Mutations in a minibinder against an archaeal UPF0147 family protein

The target is a UPF0147 family protein from a Candidatus Diapherotrites archaeon, or possibly one domain of it: MPTKKVKDITAVKTDIQAIAELMESVLEDHQVPRNIRGAVDEAKRTIQNAKESMELSKAIYLLDDVSNDINLPAHSRTDLWTIISELEALKEKLG

The starting design is a 63-residue minibinder: PSERRLRRFENLLPQLLRQAIESPETSAREFLRAYELVKDDPELRRMAEEYIAEHERIVRAMQ

Predicted complex (target, then binder):
């Protein structure tokens, strides 16, 4: 087994749930455009169903793509950036 | 820092400065959140400190 796959995604499941809760706060913000909320919702489902670090990477790319939208309110952009940073830290943990 | 992380940070900070005029308390809170996320990266921490200093100058000028 490759070393990365020995670090089981199950070990970080609580961390994934905490990140999903952050994503929920973005989904509840009516100032966030519909396409942005769609991307966040897809990213949330992706990490909740993750079996390896690849799914975390997919979620990061989805969120990063939408975080550059100049029409986002500052609070929402900070929320997305926080979520992306947490996912990146989690990937580092899995190693 | 990675290019993507640096780019995200560079997009956020000016927006937070602009927000200081409309809601100084909110922008200060968001600057603190951003700082806590990057303080272990010397380059990003220095950028955050420079923007936080400018934010404080703007808020003080409004008083």
């Amino acid at each position: 087994m490759p070393t990365k796959k020995v670090k089981d995604i199950t070990a970080v499941k609580t961390d994934i749930q905490a990140i999903a809760e952050l994503m929920e706060s973005v989904l509840e913000d009516h100032q966030v455009p519909r396409n942005i909320r769609g991307a966040v919702d897809e990213a949330k489902r992706t990490i909740q169903n993750a079996k390896e670090s690849m799914e975390l990477s997919k979620a990061i790319y989805l969120l990063d793509d939408v975080s550059n939208d100049i029409n986002l309110p500052a609070h929402s952009r900070t929320d997305l950036w926080t979520i992306i940073s947490e996912l990146e830290a989690l990937k580092e943990k899995l190693g | 820092p990675s290019e993507r992380r640096l780019r995200r940070f560079e997009n956020l900070l000016p927006q937070l400065l602009r927000q200081a005029i409309e809601s100084p308390e909110t922008s200060a809170r968001e600057f603190l959140r951003a700082y806590e996320l990057v303080k272990d990266d010397p380059e990003l921490r220095r950028m955050a400190e420079e923007y936080i200093a400018e934010h404080e100058r703007i808020v003080r000028a409004m008083q």

The target site is helical. It combines the nonpolar side chains of Ala74, Trp81 and Ile84 with polar His75, Thr78, Thr82 and Ser85, basic Arg77, and acidic Asp64, Asp79, Glu88 and Glu92. All structures and binding effects here are model predictions, and experiments might show otherwise. Mutations are always in the binder, and each mutant is compared with the running best. Initially this is the starting design, which cannot be placed on the target reliably, so its contacts are unknown.

The first mutant changes Gln15 to Phe and Gln19 to Leu, both in helix 1. Computed binding goes down. The placement stays uncertain, leaving no contacts to explain why two added hydrophobic side chains fail to help.

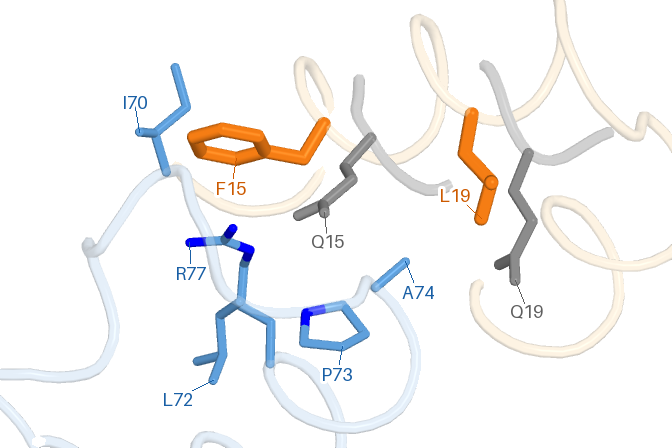
Gln15 to Phe and Gln19 to Leu near target Ala74 and Arg77, with old side chains gray, new ones orange and target residues blue. The close-ups each come from a single predicted structure, whose polar contacts are dashed; a bond that most other predictions lack is treated as absent in the text.

Arg4 to Leu in helix 1 is paired with Glu30 to Pro in helix 2. The result is a predicted loss, again without a dependable binding mode. Proline lacks a backbone amide hydrogen and may disturb helix 2, although its effect cannot be separated from that of Leu4.

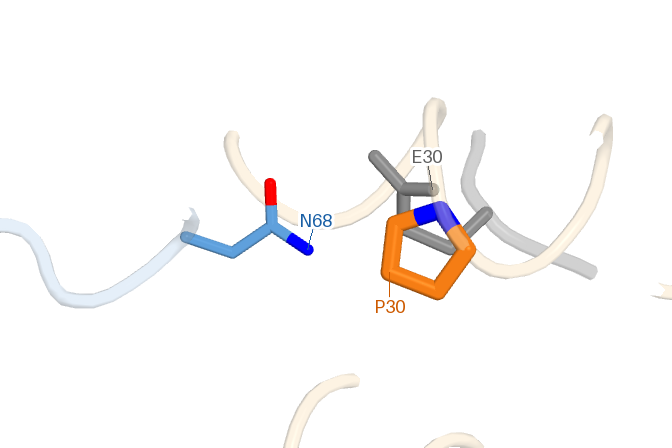
Glu30 to Pro near target Asn68, with the old binder laid onto the new pose.

Phe9 to Val and Leu12 to Ile alter neighboring turns of helix 1. Predicted affinity falls, and the complex remains ill defined. Both replacements branch at the beta carbon, which generally suits a helix less well and may contribute.

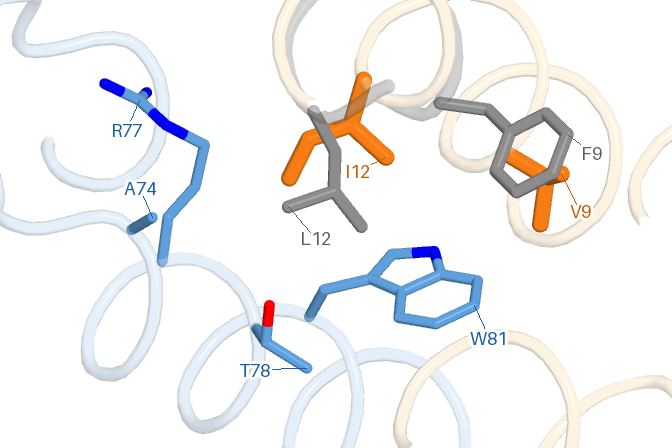
Phe9 to Val and Leu12 to Ile with target Ala74, Arg77, Thr78 and Trp81.

Changing Leu12 to Phe and Gln15 to Lys adds bulk and positive charge to the same helix. This is predicted to be damaging. With no trustworthy placement, the cause is unresolved.

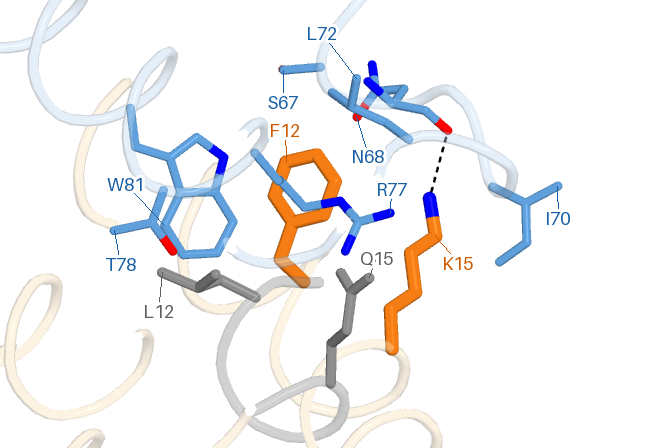
Leu12 to Phe and Gln15 to Lys near target Arg77, Thr78 and Trp81.

Leu37 to Lys is a single mutation in helix 2. Computed binding drops, and the binder still has no settled position. A charged side chain may be a poor substitute for leucine's nonpolar bulk here.

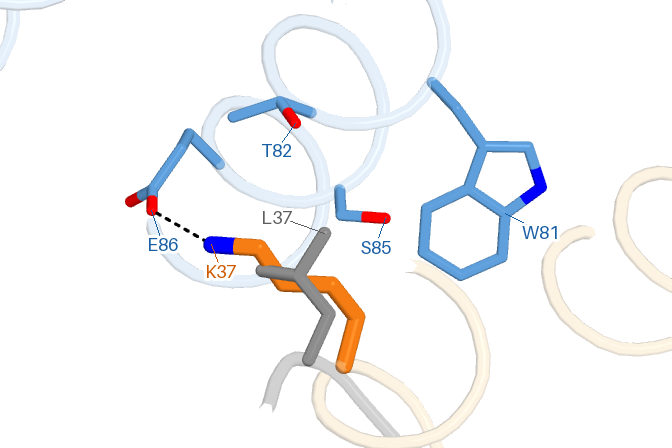
Leu37 to Lys with target Trp81, Thr82, Ser85 and Glu86.

The next mutant combines Arg8 to Ala with Leu12 to Phe in helix 1. It gives a predicted loss and no interpretable interface. Both mutants containing Phe12 have fared worse, but each carries a second mutation that could be responsible.

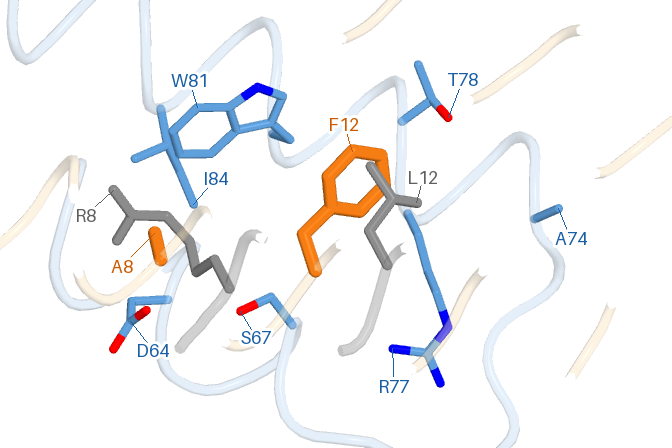
Arg8 to Ala and Leu12 to Phe near target Asp64, Arg77, Trp81 and Ile84.

Pro14 to Asp in helix 1 accompanies Ala34 to Leu in helix 2. Predicted affinity rises, and this mutant becomes the running best. The binder now has a defined position, in which Leu34 rests against target Thr78 and Asp14 makes no consistent contact with the target. Leucine may reach threonine's methyl group better than alanine can, while removing proline may make helix 1 more regular. Either change could account for the gain.

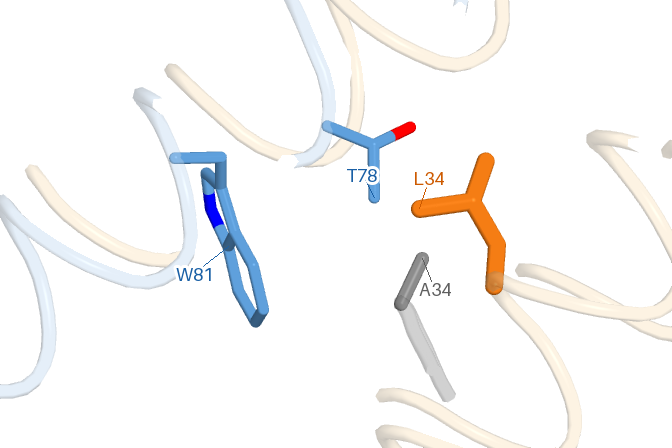
Ala34 to Leu beside target Thr78 and Trp81.

In this design, binder Gln15 lies against target Arg77, and the next mutation is Gln15 to Phe alone. The predicted gain is large, and Phe15 is carried forward. The ring touches both Ala74 and Arg77, probably offering a broad nonpolar face to the alanine methyl and the long arginine side chain. The same mutation was part of an earlier loss, so its value seems to depend on context, whether the absence of Leu19 or the presence of Asp14 and Leu34.

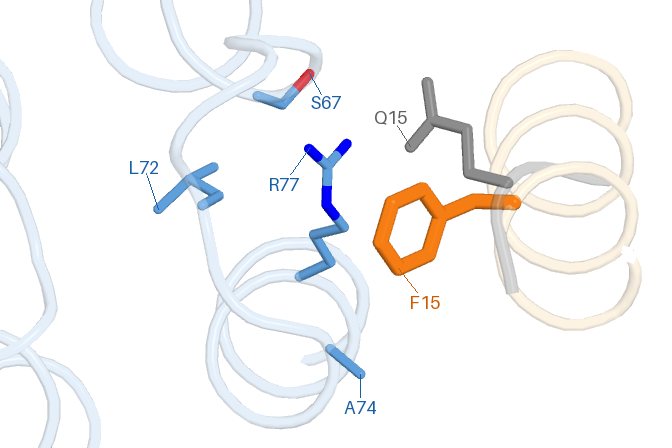
Gln15 to Phe with target Ser67, Leu72, Ala74 and Arg77.

Glu10 to Gln removes a charge from a helix 1 position that has no regular partner on the target. The mutation is predicted to be tolerated, with little change, and is not kept. Gln10 is equally unengaged, suggesting that this charge matters little.

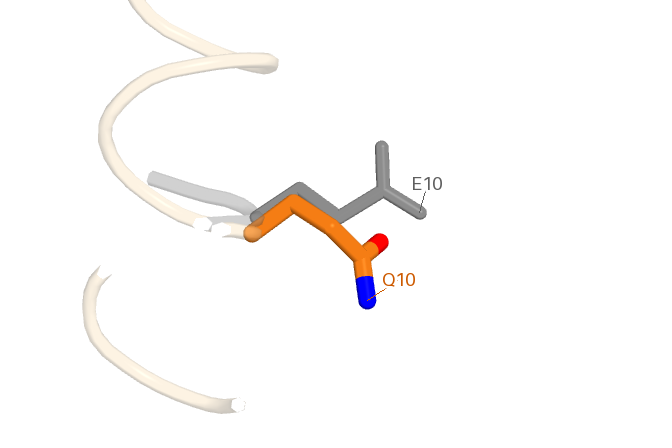
Glu10 to Gln, with no target residue close enough to draw.

Arg8 to Met and Arg33 to Glu replace two well-connected residues. Binder Arg8 forms salt bridges with target Asp64 and Glu88 and leans on Ile84. Binder Arg33, in helix 2, pairs with target Asp79, touches Thr78 and hydrogen bonds to the backbone of His75. Computed binding goes down sharply, and the placement becomes unreliable. Methionine cannot form salt bridges, and glutamate would put a negative charge near Asp79. Lost charge complementarity is a likely reason, though the share of each mutation is unknown.

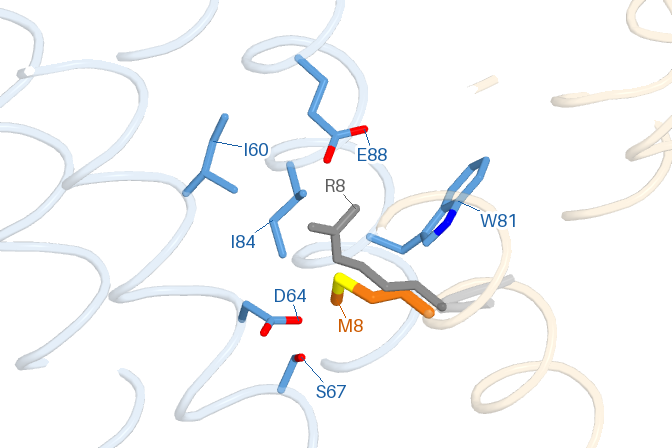
Arg8 to Met near target Asp64, Trp81, Ile84 and Glu88.

Leu16 to Ala shortens a helix 1 side chain that only grazes target Ala74. Predicted affinity falls steeply, and no dependable complex remains. So light a contact hardly explains the loss; the leucine may also fill space at the interface edge or support the binder's fold.

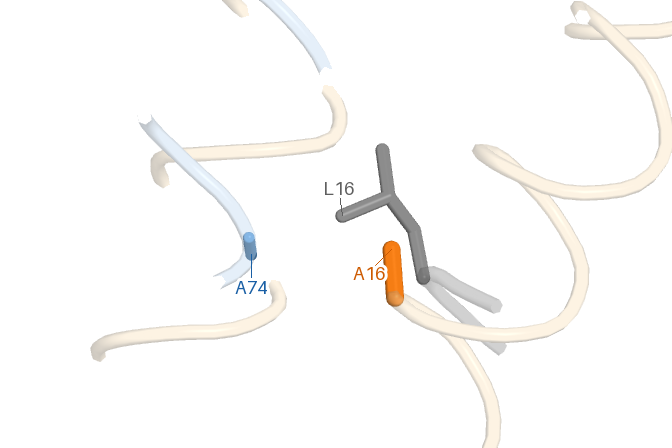
Leu16 to Ala beside target Ala74.

The same lightly engaged Leu16 is changed to Phe, together with Ile21 to Pro at a helix 1 position that makes no lasting target contact. The pair is predicted to be advantageous and becomes the running best. Phe16 lies against target Ala74 and Arg77, while Pro21 stays out of the interface. Binder Phe15 gives up its contact with Ala74, and binder Arg5 loses a backbone hydrogen bond to target Trp81. Fuller coverage by the larger side chain would fit both this result and the loss with alanine, but Pro21 may also contribute.

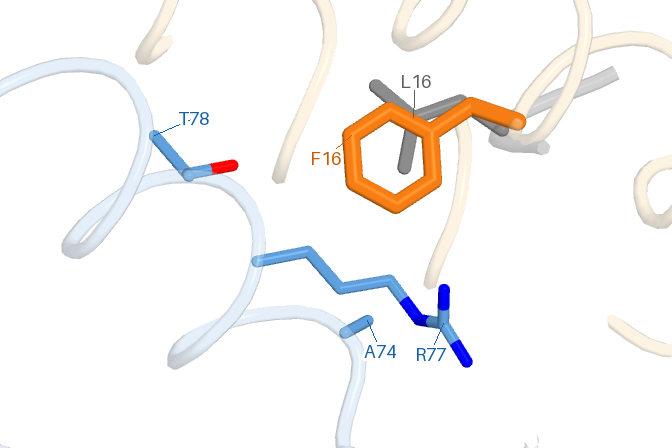
Leu16 to Phe with target Ala74, Arg77 and Thr78.

Ser23 to Glu, in a loop, and Ala48 to Val, in helix 3, affect positions without persistent target contacts. Computed binding is essentially unchanged, and the running best stands. Neither new side chain engages the target, which probably explains the indifference.

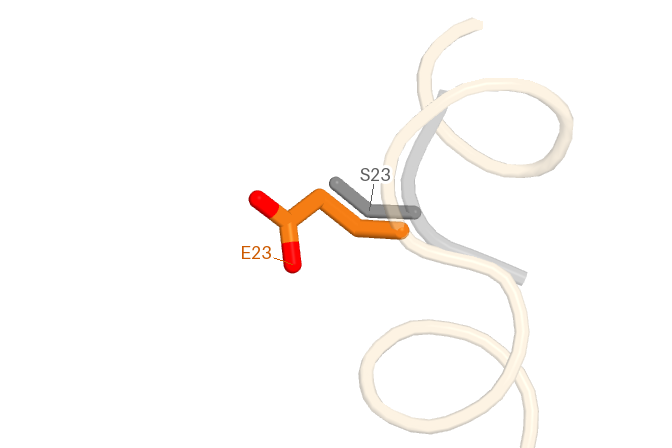
Ser23 to Glu, with no target residue within drawing range.

Phe16 to Asn is combined with Glu30 to Ala. Binder Phe16 covers target Ala74 and Arg77, while binder Glu30 touches Ala74 and His75 and hydrogen bonds to Thr78. A large predicted loss follows, and the binding mode is no longer clear. A small polar amide is unlikely to replace the ring's packing, and alanine cannot make the side-chain hydrogen bond. Either or both may matter.

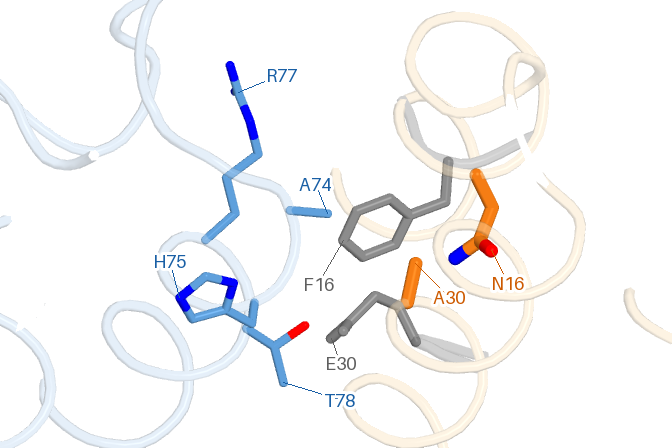
Phe16 to Asn and Glu30 to Ala with target Ala74, His75, Arg77 and Thr78, the mutant laid onto the earlier design's pose.

Leu12 to Ala trims a helix 1 residue that sits against target Arg77 and Trp81. This is predicted to be severely damaging, and the binder loses its defined position. As a single mutation, it shows that Leu12 matters in the model, probably by filling the space between these two large side chains. The earlier losses with Ile12 and Phe12 hint that shape counts as well as size, though both came with other mutations.

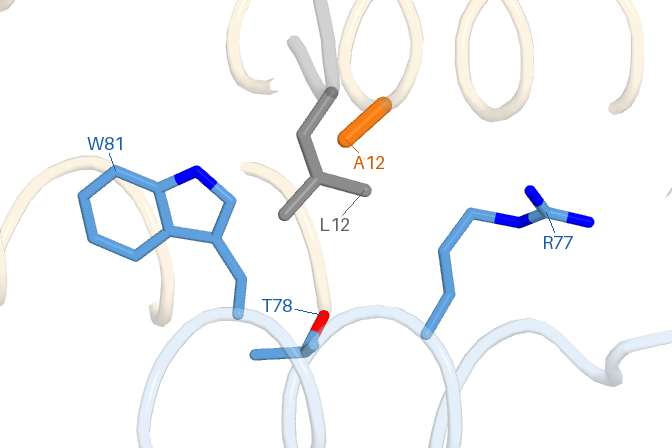
Leu12 to Ala with target Arg77, Thr78 and Trp81.

Leu37 to Ala shortens a helix 2 residue that just brushes target Thr78 and Thr82. Computed binding goes down greatly. Ala37 has no consistent target contact and the binder shifts, with its Arg4 gaining a salt bridge to target Glu88 and its Arg5 leaving Trp81. Since lysine also gave a loss here, leucine's nonpolar bulk may help seat the helices more than its light contacts suggest.

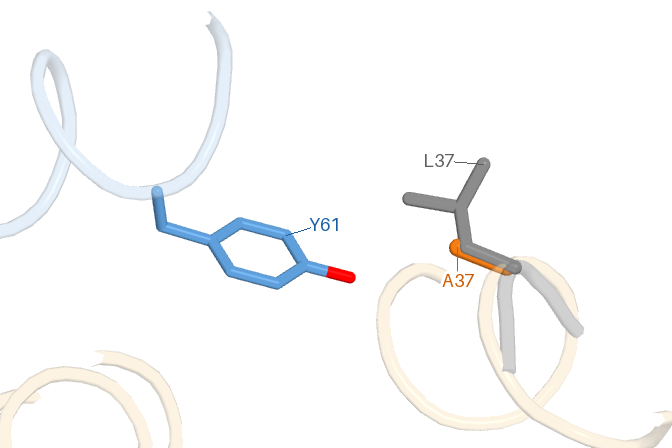
Leu37 to Ala near target Tyr61, with the old binder laid onto the new pose.

Glu3 to Ala and Arg18 to Ala remove two charges from helix 1, neither in regular contact with the target. Predicted affinity falls substantially, and the placement becomes uncertain. The contacts do not explain this, although effects on the binder's own helix or its longer-range electrostatics are possible.

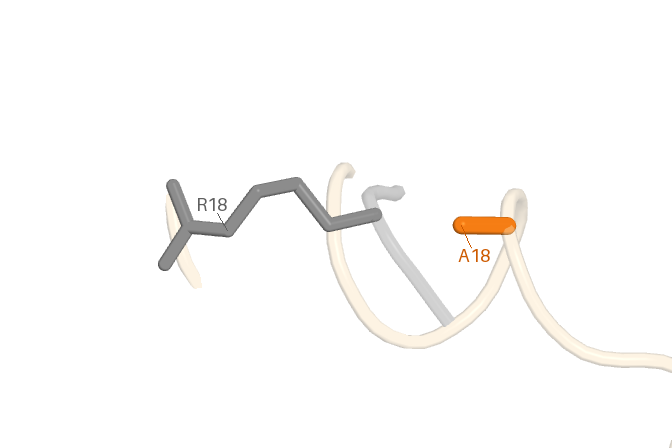
Arg18 to Ala, with the mutant laid onto the earlier design's pose and no target residue close enough to draw.

The best design overall carries Pro14 to Asp, Gln15 to Phe, Leu16 to Phe, Ile21 to Pro and Ala34 to Leu. Its computed binding is far better than that of the starting design, and its interface is predicted with confidence.

Its sequence is: PSERRLRRFENLLDFFLRQAPESPETSAREFLRLYELVKDDPELRRMAEEYIAEHERIVRAMQ

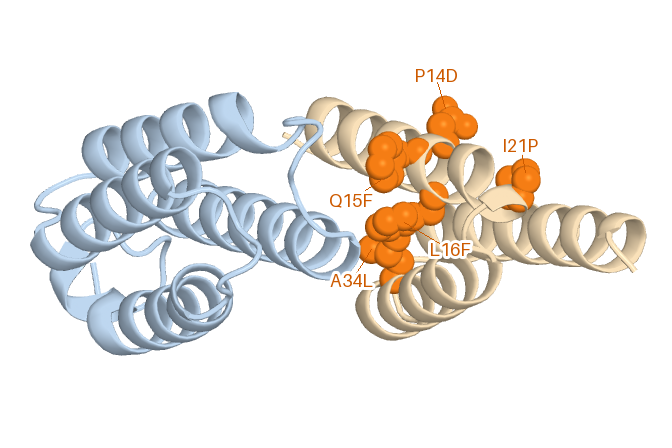
The final complex, with the target pale blue, the binder pale orange and side chains that differ from the start as orange spheres.

Against this target, the predictions favor broad nonpolar coverage of Ala74, Arg77, Thr78 and Trp81. On the binder, this means aromatic rings at positions 15 and 16 against target Arg77, with the latter also reaching Ala74, leucine at 12 against Arg77 and Trp81, and leucines at 34 and 37 near Thr78. Binder Arg5, Phe9, Val38 and Leu44 also gather around target Trp81, though none was tested alone. Single mutations give the firmest support to Phe15, Leu12, Leu37 and a large side chain at 16.

Around this patch, the predictions favor matched polar partners, on the evidence of paired mutations: binder Arg8 for target Glu88, Arg33 for Asp79 and the His75 backbone, and Glu30 for Thr78. They disfavor alanine at binder positions 12, 16 and 37, lysine at 37, and stripping or reversing the interface charges. Positions 10, 23 and 48 tolerate the changes tried, but the predicted loss on replacing Glu3 and Arg18 together cautions against assuming that residues outside the interface are free to vary.